# Editing a minibinder against ribosomal protein bS20

The binder covered a largely helical face of small ribosomal subunit protein bS20 from Holospora. This surface was rich in arginine and lysine, with exposed leucines and a short loop bearing isoleucines.

Target sequence: MPYHISAKKRLRRDARVRQQNHSNLHRLRTFLKKTRQVLSASSDVVDLNEAQKEVRLTQSIIAKSAAKKIIHPRSAARRISRLMKKLNAIAS

Starting binder, 88 residues: MGDEEIARLAREAVEYARRYGFGDEEALISLFKRVLEYPTDNEVLDLFKEIVEMFLELIAESPDDPEFRREELADLIDESEFVLEKLQ

A model of the two together, with the target as the first chain:
């Protein structure tokens, strides 16, 4: 016997996904701001441990946003690559 | 203003960004800010607005970093097109 998701269950799921999408994008913005501040400050004072930590957290948020189809996977890959490039420049 | 017109303005802003980039930054920013002025209950348009707000905040905090600004504009274009494709 086939089982179908009711319209009411689908409406509740859709509302939950919409709220999650907005929350995820706000989190992405917050982490992007923080990581840029850390990487910019590191041009004057190098703290590789802090920079690596912030990049890993932001990379995770970017990857999750792409997995949830909030941002394009190609855009996520570019954002991660640029973060790693900047981190590597500080380390060298 | 209705959601269809807001969507048209959003797509116009993205097309402008693709065509001209930061050539006329004042015009570019004005086009995206114009879309932000109009309230909407449409979840896709709200998501687009969040992407625009993120872009505007990031470039406002980076006036002396042209490479970063260029990269953020390219991301804005791709992310906006991805979201706006969800409109019917």
């Amino acid at each position: 016997m086939p089982y179908h998701i009711s319209a009411k269950k689908r409406l509740r799921r859709d509302a939950r996904v919409r709220q999650q999408n907005h929350s995820n994008l706000h989190r992405l913005r917050t982490f992007l701001k923080k990581t840029r501040q850390v990487l910019s400050a590191s041009s004057d004072v190098v703290d590789l441990n802090e920079a690596q930590k912030e990049v890993r957290l932001t990379q995770s948020i970017i990857a999750k946003s792409a997995a949830k189809k909030i941002i394009h996977p190609r855009s996520a890959a570019r954002r991660i690559s640029r973060l790693m490039k900047k981190l590597n420049a500080i380390a060298s | 203003m209705g959601d269809e017109e807001i969507a048209r303005l959003a797509r116009e802003a993205v097309e402008y960004a693709r065509r001209y980039g930061f050539g006329d930054e004042e015009a570019l920013i004005s086009l995206f800010k114009r879309v932000l002025e109009y309230p909407t209950d449409n979840e896709v348009l709200d998501l687009f607005k969040e992407i625009v707000e993120m872009f505007l905040e990031l470039i406002a905090e980076s006036p002396d970093d042209p490479e970063f600004r260029r990269e953020e504009l390219a991301d804005l274009i791709d992310e906006s097109e991805f979201v706006l494709e969800k409109l019917q």

The binder met this surface mainly through its third and fourth helices. All structures and outcomes here were computed, and none was measured in an experiment. Each variant was made from, and compared with, the best design up to that point, called the parent sequence.

## 1. E72L and E79L

The variant carrying E72L and E79L ranked far lower than the parent sequence. Both helix 4 glutamates had formed salt bridges with target R79, and E79 had also touched target I71 and hydrogen-bonded to target S75. With leucines, no reliable binding geometry emerged. Losing charge beside an arginine may have been costly, though neither edit was tried alone. Both were discarded.

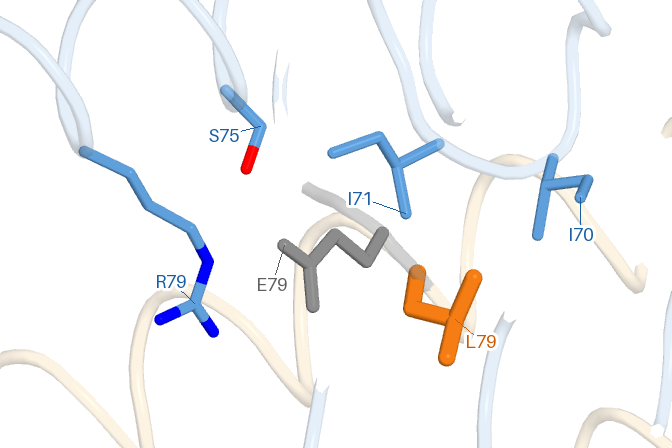
E79L overlaid on the parent's pose near target I70, I71, S75 and R79, with the old side chain gray, the new one orange and the target's residues blue. Dashes in these pictures mark polar contacts in a single prediction; the text follows the consensus of the predictions, so the two can differ.

## 2. L58N and S62M

Together, L58N and S62M left the ranking about level. On helix 3, L58 had rested against target L32 and K33, whereas asparagine hydrogen-bonded to target R36. Methionine at loop position 62 lay against R36, which serine had only grazed. These gains may have offset the lost nonpolar contact, and the parent sequence stayed.

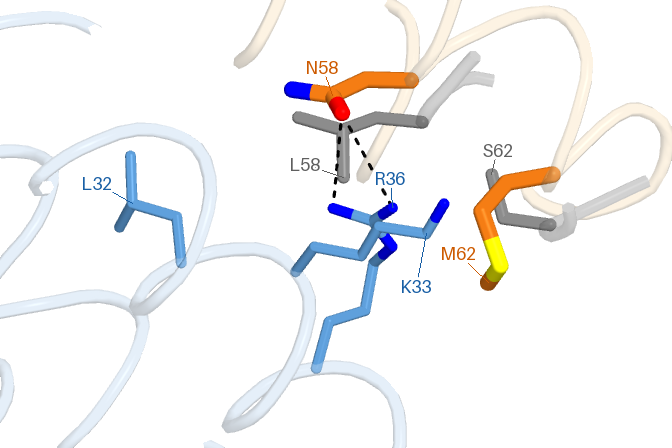
L58N and S62M beside target L32, K33 and R36.

## 3. D75S

D75S was predicted to diminish binding. From helix 4, the aspartate had formed salt bridges with target R78, R79 and R82. The neutral serine hardly reached this cluster, and the binder's F82 and K86 also lost hold of target K69. Such concentrated positive charge probably needed an acidic partner, and D75 was retained.

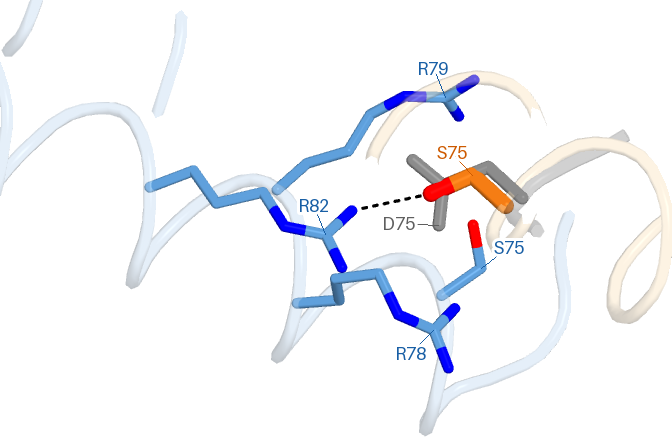
D75S among target S75, R78, R79 and R82.

## 4. M54E and E57D

With M54E and E57D on helix 3, the design ranked far lower and was set aside. M54 had lain against target L28 and R29, while E57 had paired with target R29 and K33. The variant had no dependable placement on the target. Putting a charge beside a leucine was a plausible cause, but the shorter acid at 57 may have contributed.

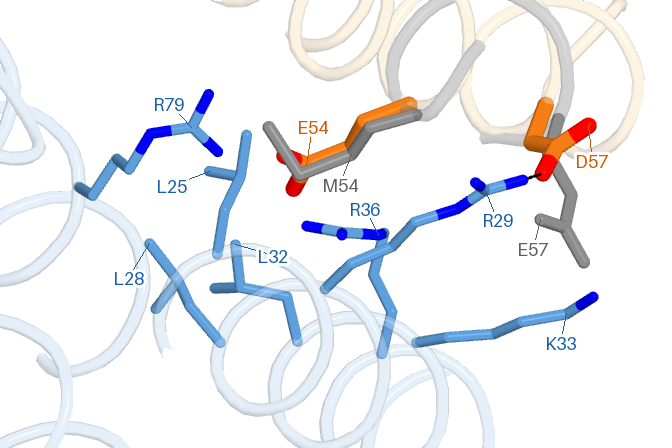
M54E and E57D with target L25, L28, R29, L32, K33, R36 and R79.

## 5. E71Y

E71Y was predicted to diminish binding sharply. The helix 4 glutamate had lain along target R82 and formed a salt bridge with it, but with tyrosine the complex could not be modelled with confidence. Lost charge, the bulky ring or both could have been responsible. The parent sequence was unchanged.

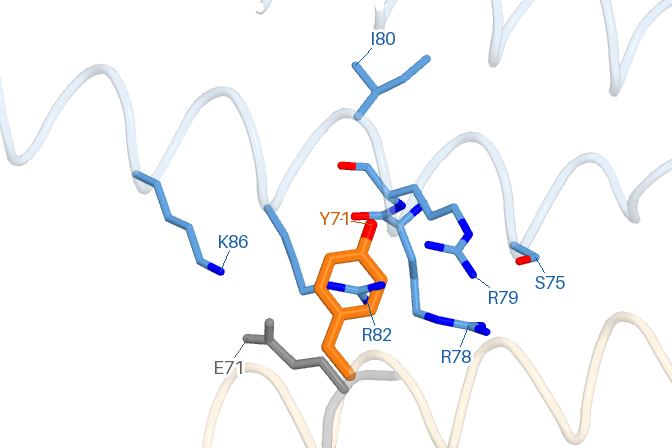
E71Y superimposed on the parent's pose near target S75, R78, R79, I80, R82 and K86.

## 6. E50L and F82Y

The combination of E50L and F82Y ranked higher and became the parent sequence. On helix 3, leucine kept the glutamate's contacts with target H22 and L25 and added N21, while the binder's L47 reached target N21 and I70. On helix 4, Y82 touched only target H72, where phenylalanine had also met K69 and I71. A nonpolar neighbor probably suited L25 better than an acid did, although the credit could not be divided between the edits.

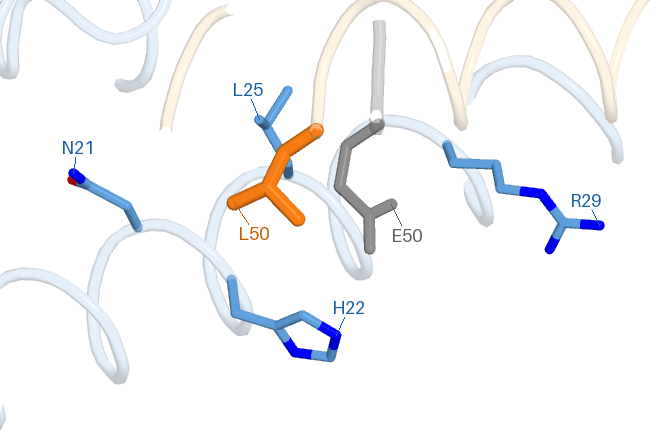
E50L beside target N21, H22, L25 and R29.

## 7. E43P and F68Y

E43P with F68Y was predicted to boost binding, and both were carried forward. At the start of helix 3, E43 had touched target V17 but sat near the like-charged D14. Proline, often well tolerated in a helix's first turn, nestled against target D14, V17 and R18, and the backbone of binder D41 gained a hydrogen bond to R18. On helix 4, Y68 leaned on target R36 as phenylalanine had. Relief of charge repulsion was a reasonable explanation, though E43P was not tested alone.

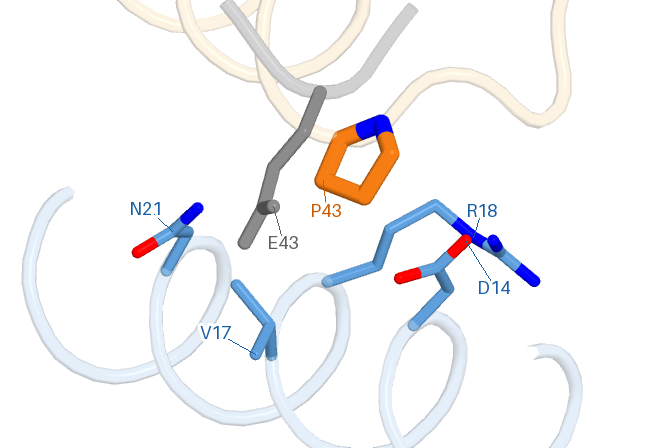
E43P next to target D14, V17, R18 and N21.

## 8. E79D

On its own, E79D ranked higher and joined the parent sequence. The shorter helix 4 acid gave up the salt bridge with target R79, kept its contact with target I71 and hydrogen bond to target S75, and gained a hydrogen bond to the backbone of target H72. The backbone of binder A74 also bonded to target R78. Aspartate seemed to place its carboxylate better against the target's loop, outweighing the lost ion pair.

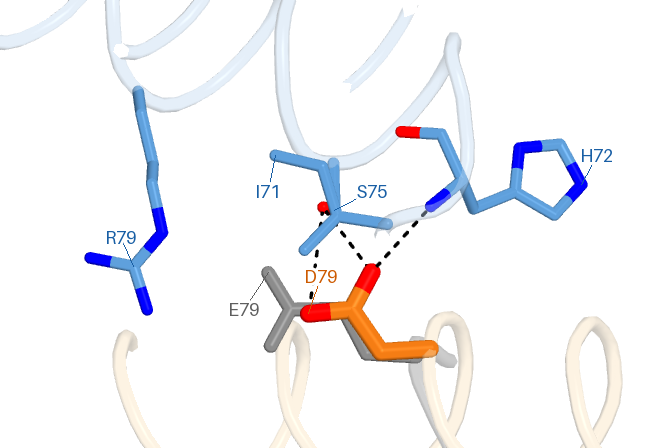
E79D with target I71, H72, S75 and R79.

## 9. D46F and D75E

Predicted binding was essentially unchanged by D46F and D75E, so neither was kept. On helix 3, F46 still touched target R18 but lacked the aspartate's hydrogen bond to H22. E75 retained salt bridges to target R78 and R82, lost the one to R79 and hydrogen-bonded to target S75. The arginine cluster apparently accepted either acid.

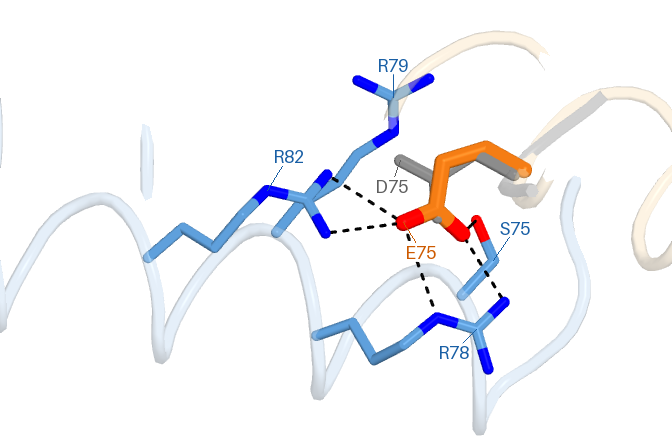
D75E facing target S75, R78, R79 and R82.

## 10. P43N and D79W

Combining P43N and D79W gave a design that ranked far lower, and both were dropped. N43 hydrogen-bonded to target R18 and the backbone of D14 but lost proline's contact with V17. W79 spread across target L25, L28, I70 and I71 and bonded to the I70 backbone, giving up aspartate's bonds to target H72 and S75. The added nonpolar contact may not have repaid those polar losses, though either edit could have been at fault.

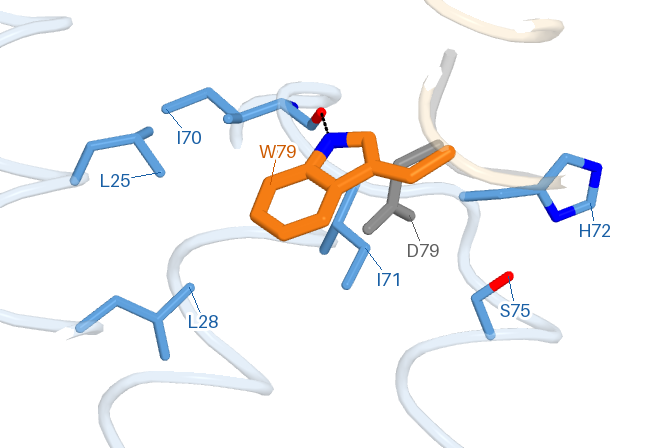
D79W among target L25, L28, I70, I71, H72 and S75.

## 11. I51W and L58V

A steep drop in predicted binding followed I51W and L58V, both on helix 3. I51 had only brushed target L25 and I70, whereas tryptophan pressed against both and hydrogen-bonded to the I70 backbone. Position 58 went from skimming target L32 and K33 to skimming R29. Meanwhile, the binder's L47, L50 and M54 lost contact with target L25, N21 and L28, respectively, suggesting that the large ring displaced its neighbors. The edits were not separated, and neither was adopted.

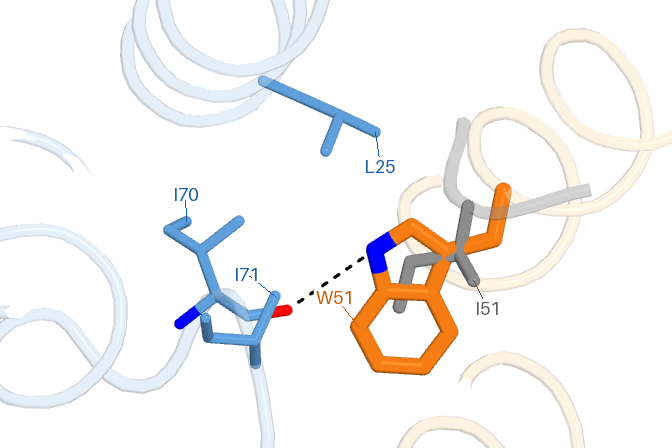
I51W against target L25, I70 and I71.

## 12. E71Q

E71Q ranked about the same as the parent sequence, which stayed in place. Glutamine still lay along target R82, with a hydrogen bond replacing the salt bridge. Charge therefore seemed dispensable here, and tyrosine's earlier result more likely reflected its size or shape.

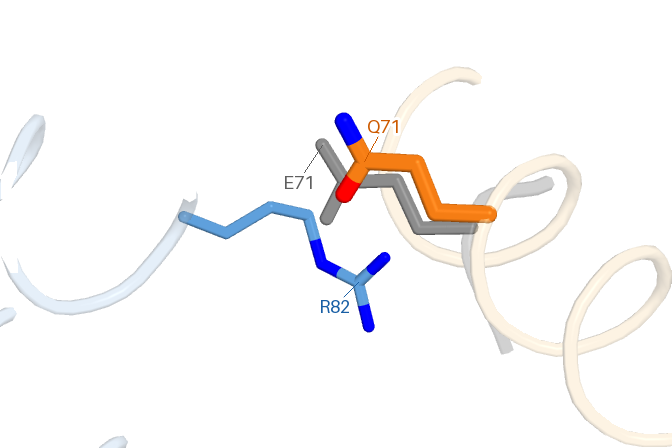
E71Q beside target R82.

## 13. D65Y and D75W

D65Y together with D75W ranked far lower and was not carried forward. Loop residue D65 had formed a salt bridge with target R36, while tyrosine found no lasting contact. W75 lay against target S75, R78, R79 and R82 but could not balance the arginines' charge. This agreed with the D75S result, although the loss at 65 may also have mattered.

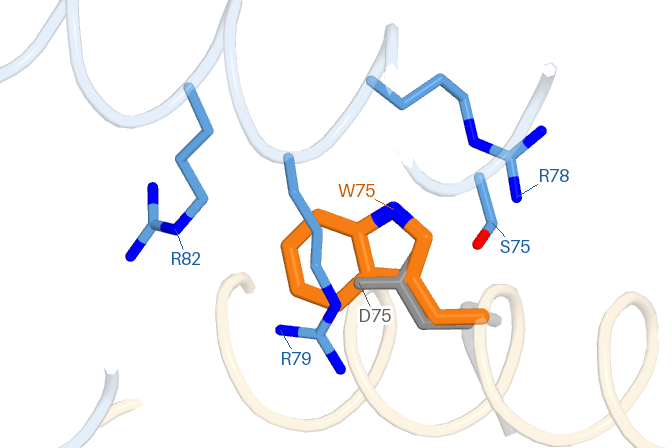
D75W amid target S75, R78, R79 and R82.

## 14. E57W

E57W made little difference to predicted binding. The glutamate's salt bridges with target R29 and K33 gave way to a ring resting on R29, T30 and K33, and binder S62 gained a hydrogen bond to target R36. Contact with the long carbon chains of arginine and lysine may have compensated for the lost charge. The parent sequence kept E57.

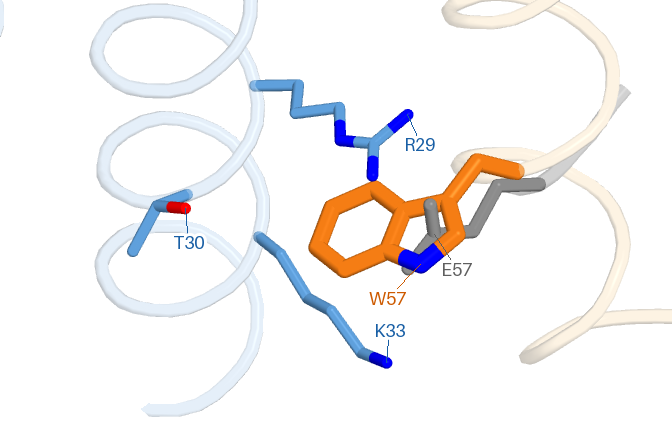
E57W alongside target R29, T30 and K33.

## 15. D41Y and E57I

The ranking held roughly steady with D41Y and E57I, and the parent sequence remained. Loop position 41 kept its backbone hydrogen bond to target R18, which needs no particular side chain, and the new ring added contact there. I57 touched only target R29 and formed no salt bridges, again suggesting that position 57 did not need an acid.

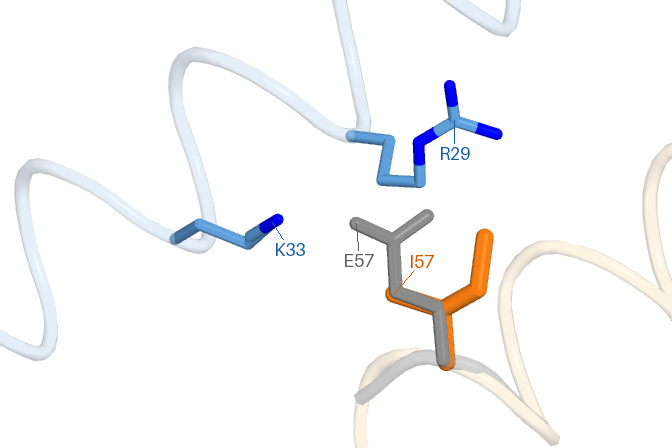
E57I near target R29 and K33.

## 16. E71D

E71D ranked on a par with the parent sequence and was not adopted. Like glutamate, aspartate touched target R82 and formed a salt bridge with it, so the shorter reach appeared sufficient.

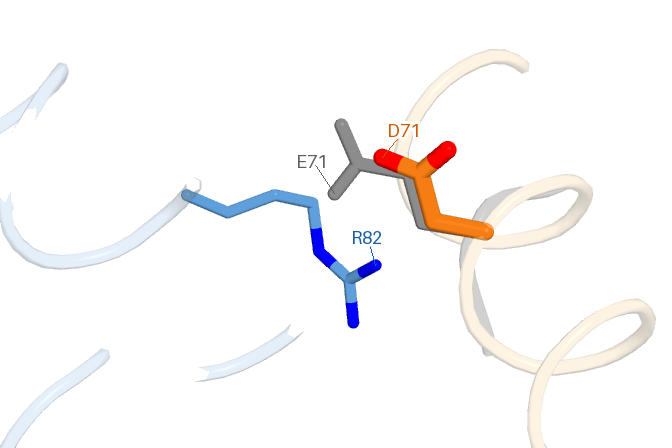
E71D next to target R82.

## What the target wants from a binder

The best design was variant 8, carrying E43P, E50L, F68Y, E79D and F82Y. It ranked far higher than the start, and its interface was predicted with confidence.

Final sequence: MGDEEIARLAREAVEYARRYGFGDEEALISLFKRVLEYPTDNPVLDLFKLIVEMFLELIAESPDDPEYRREELADLIDDSEYVLEKLQ

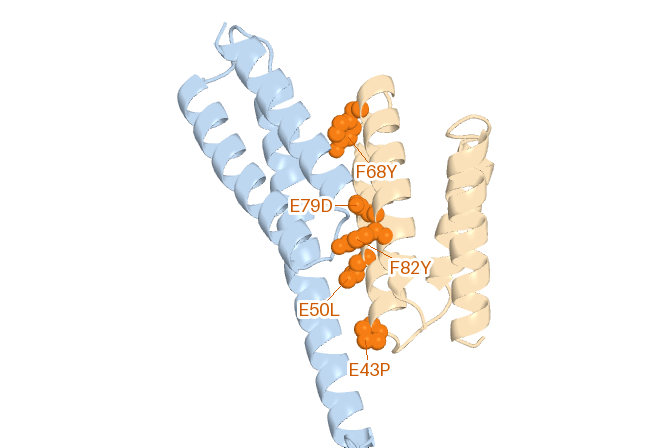
The whole final complex, with the target pale blue, the binder pale orange and side chains that differ from the start as orange spheres.

On helix 4, the predictions favored an acid at binder position 75 facing target R78, R79 and R82, and aspartate at 79 bonding to target S75 and the H72 backbone. Position 71 accepted glutamate, aspartate or glutamine, but not tyrosine. Tyrosines at 68 and 82 lay against target R36 and the K69 to P73 stretch, though their separate value was untested.

On helix 3, the favored design placed nonpolar L47, L50 and M54 around target L25, and proline at 43 near target D14. Position 57 tolerated large or nonpolar side chains.

The predictions argued against removing the charge at 75. With less certainty, because the edits came in pairs, they also disfavored an acid at 54, leucines at 72 and 79, and tryptophan at 51, 75 or 79. Matching each side chain's size and polarity to its site appeared to matter more than adding contact.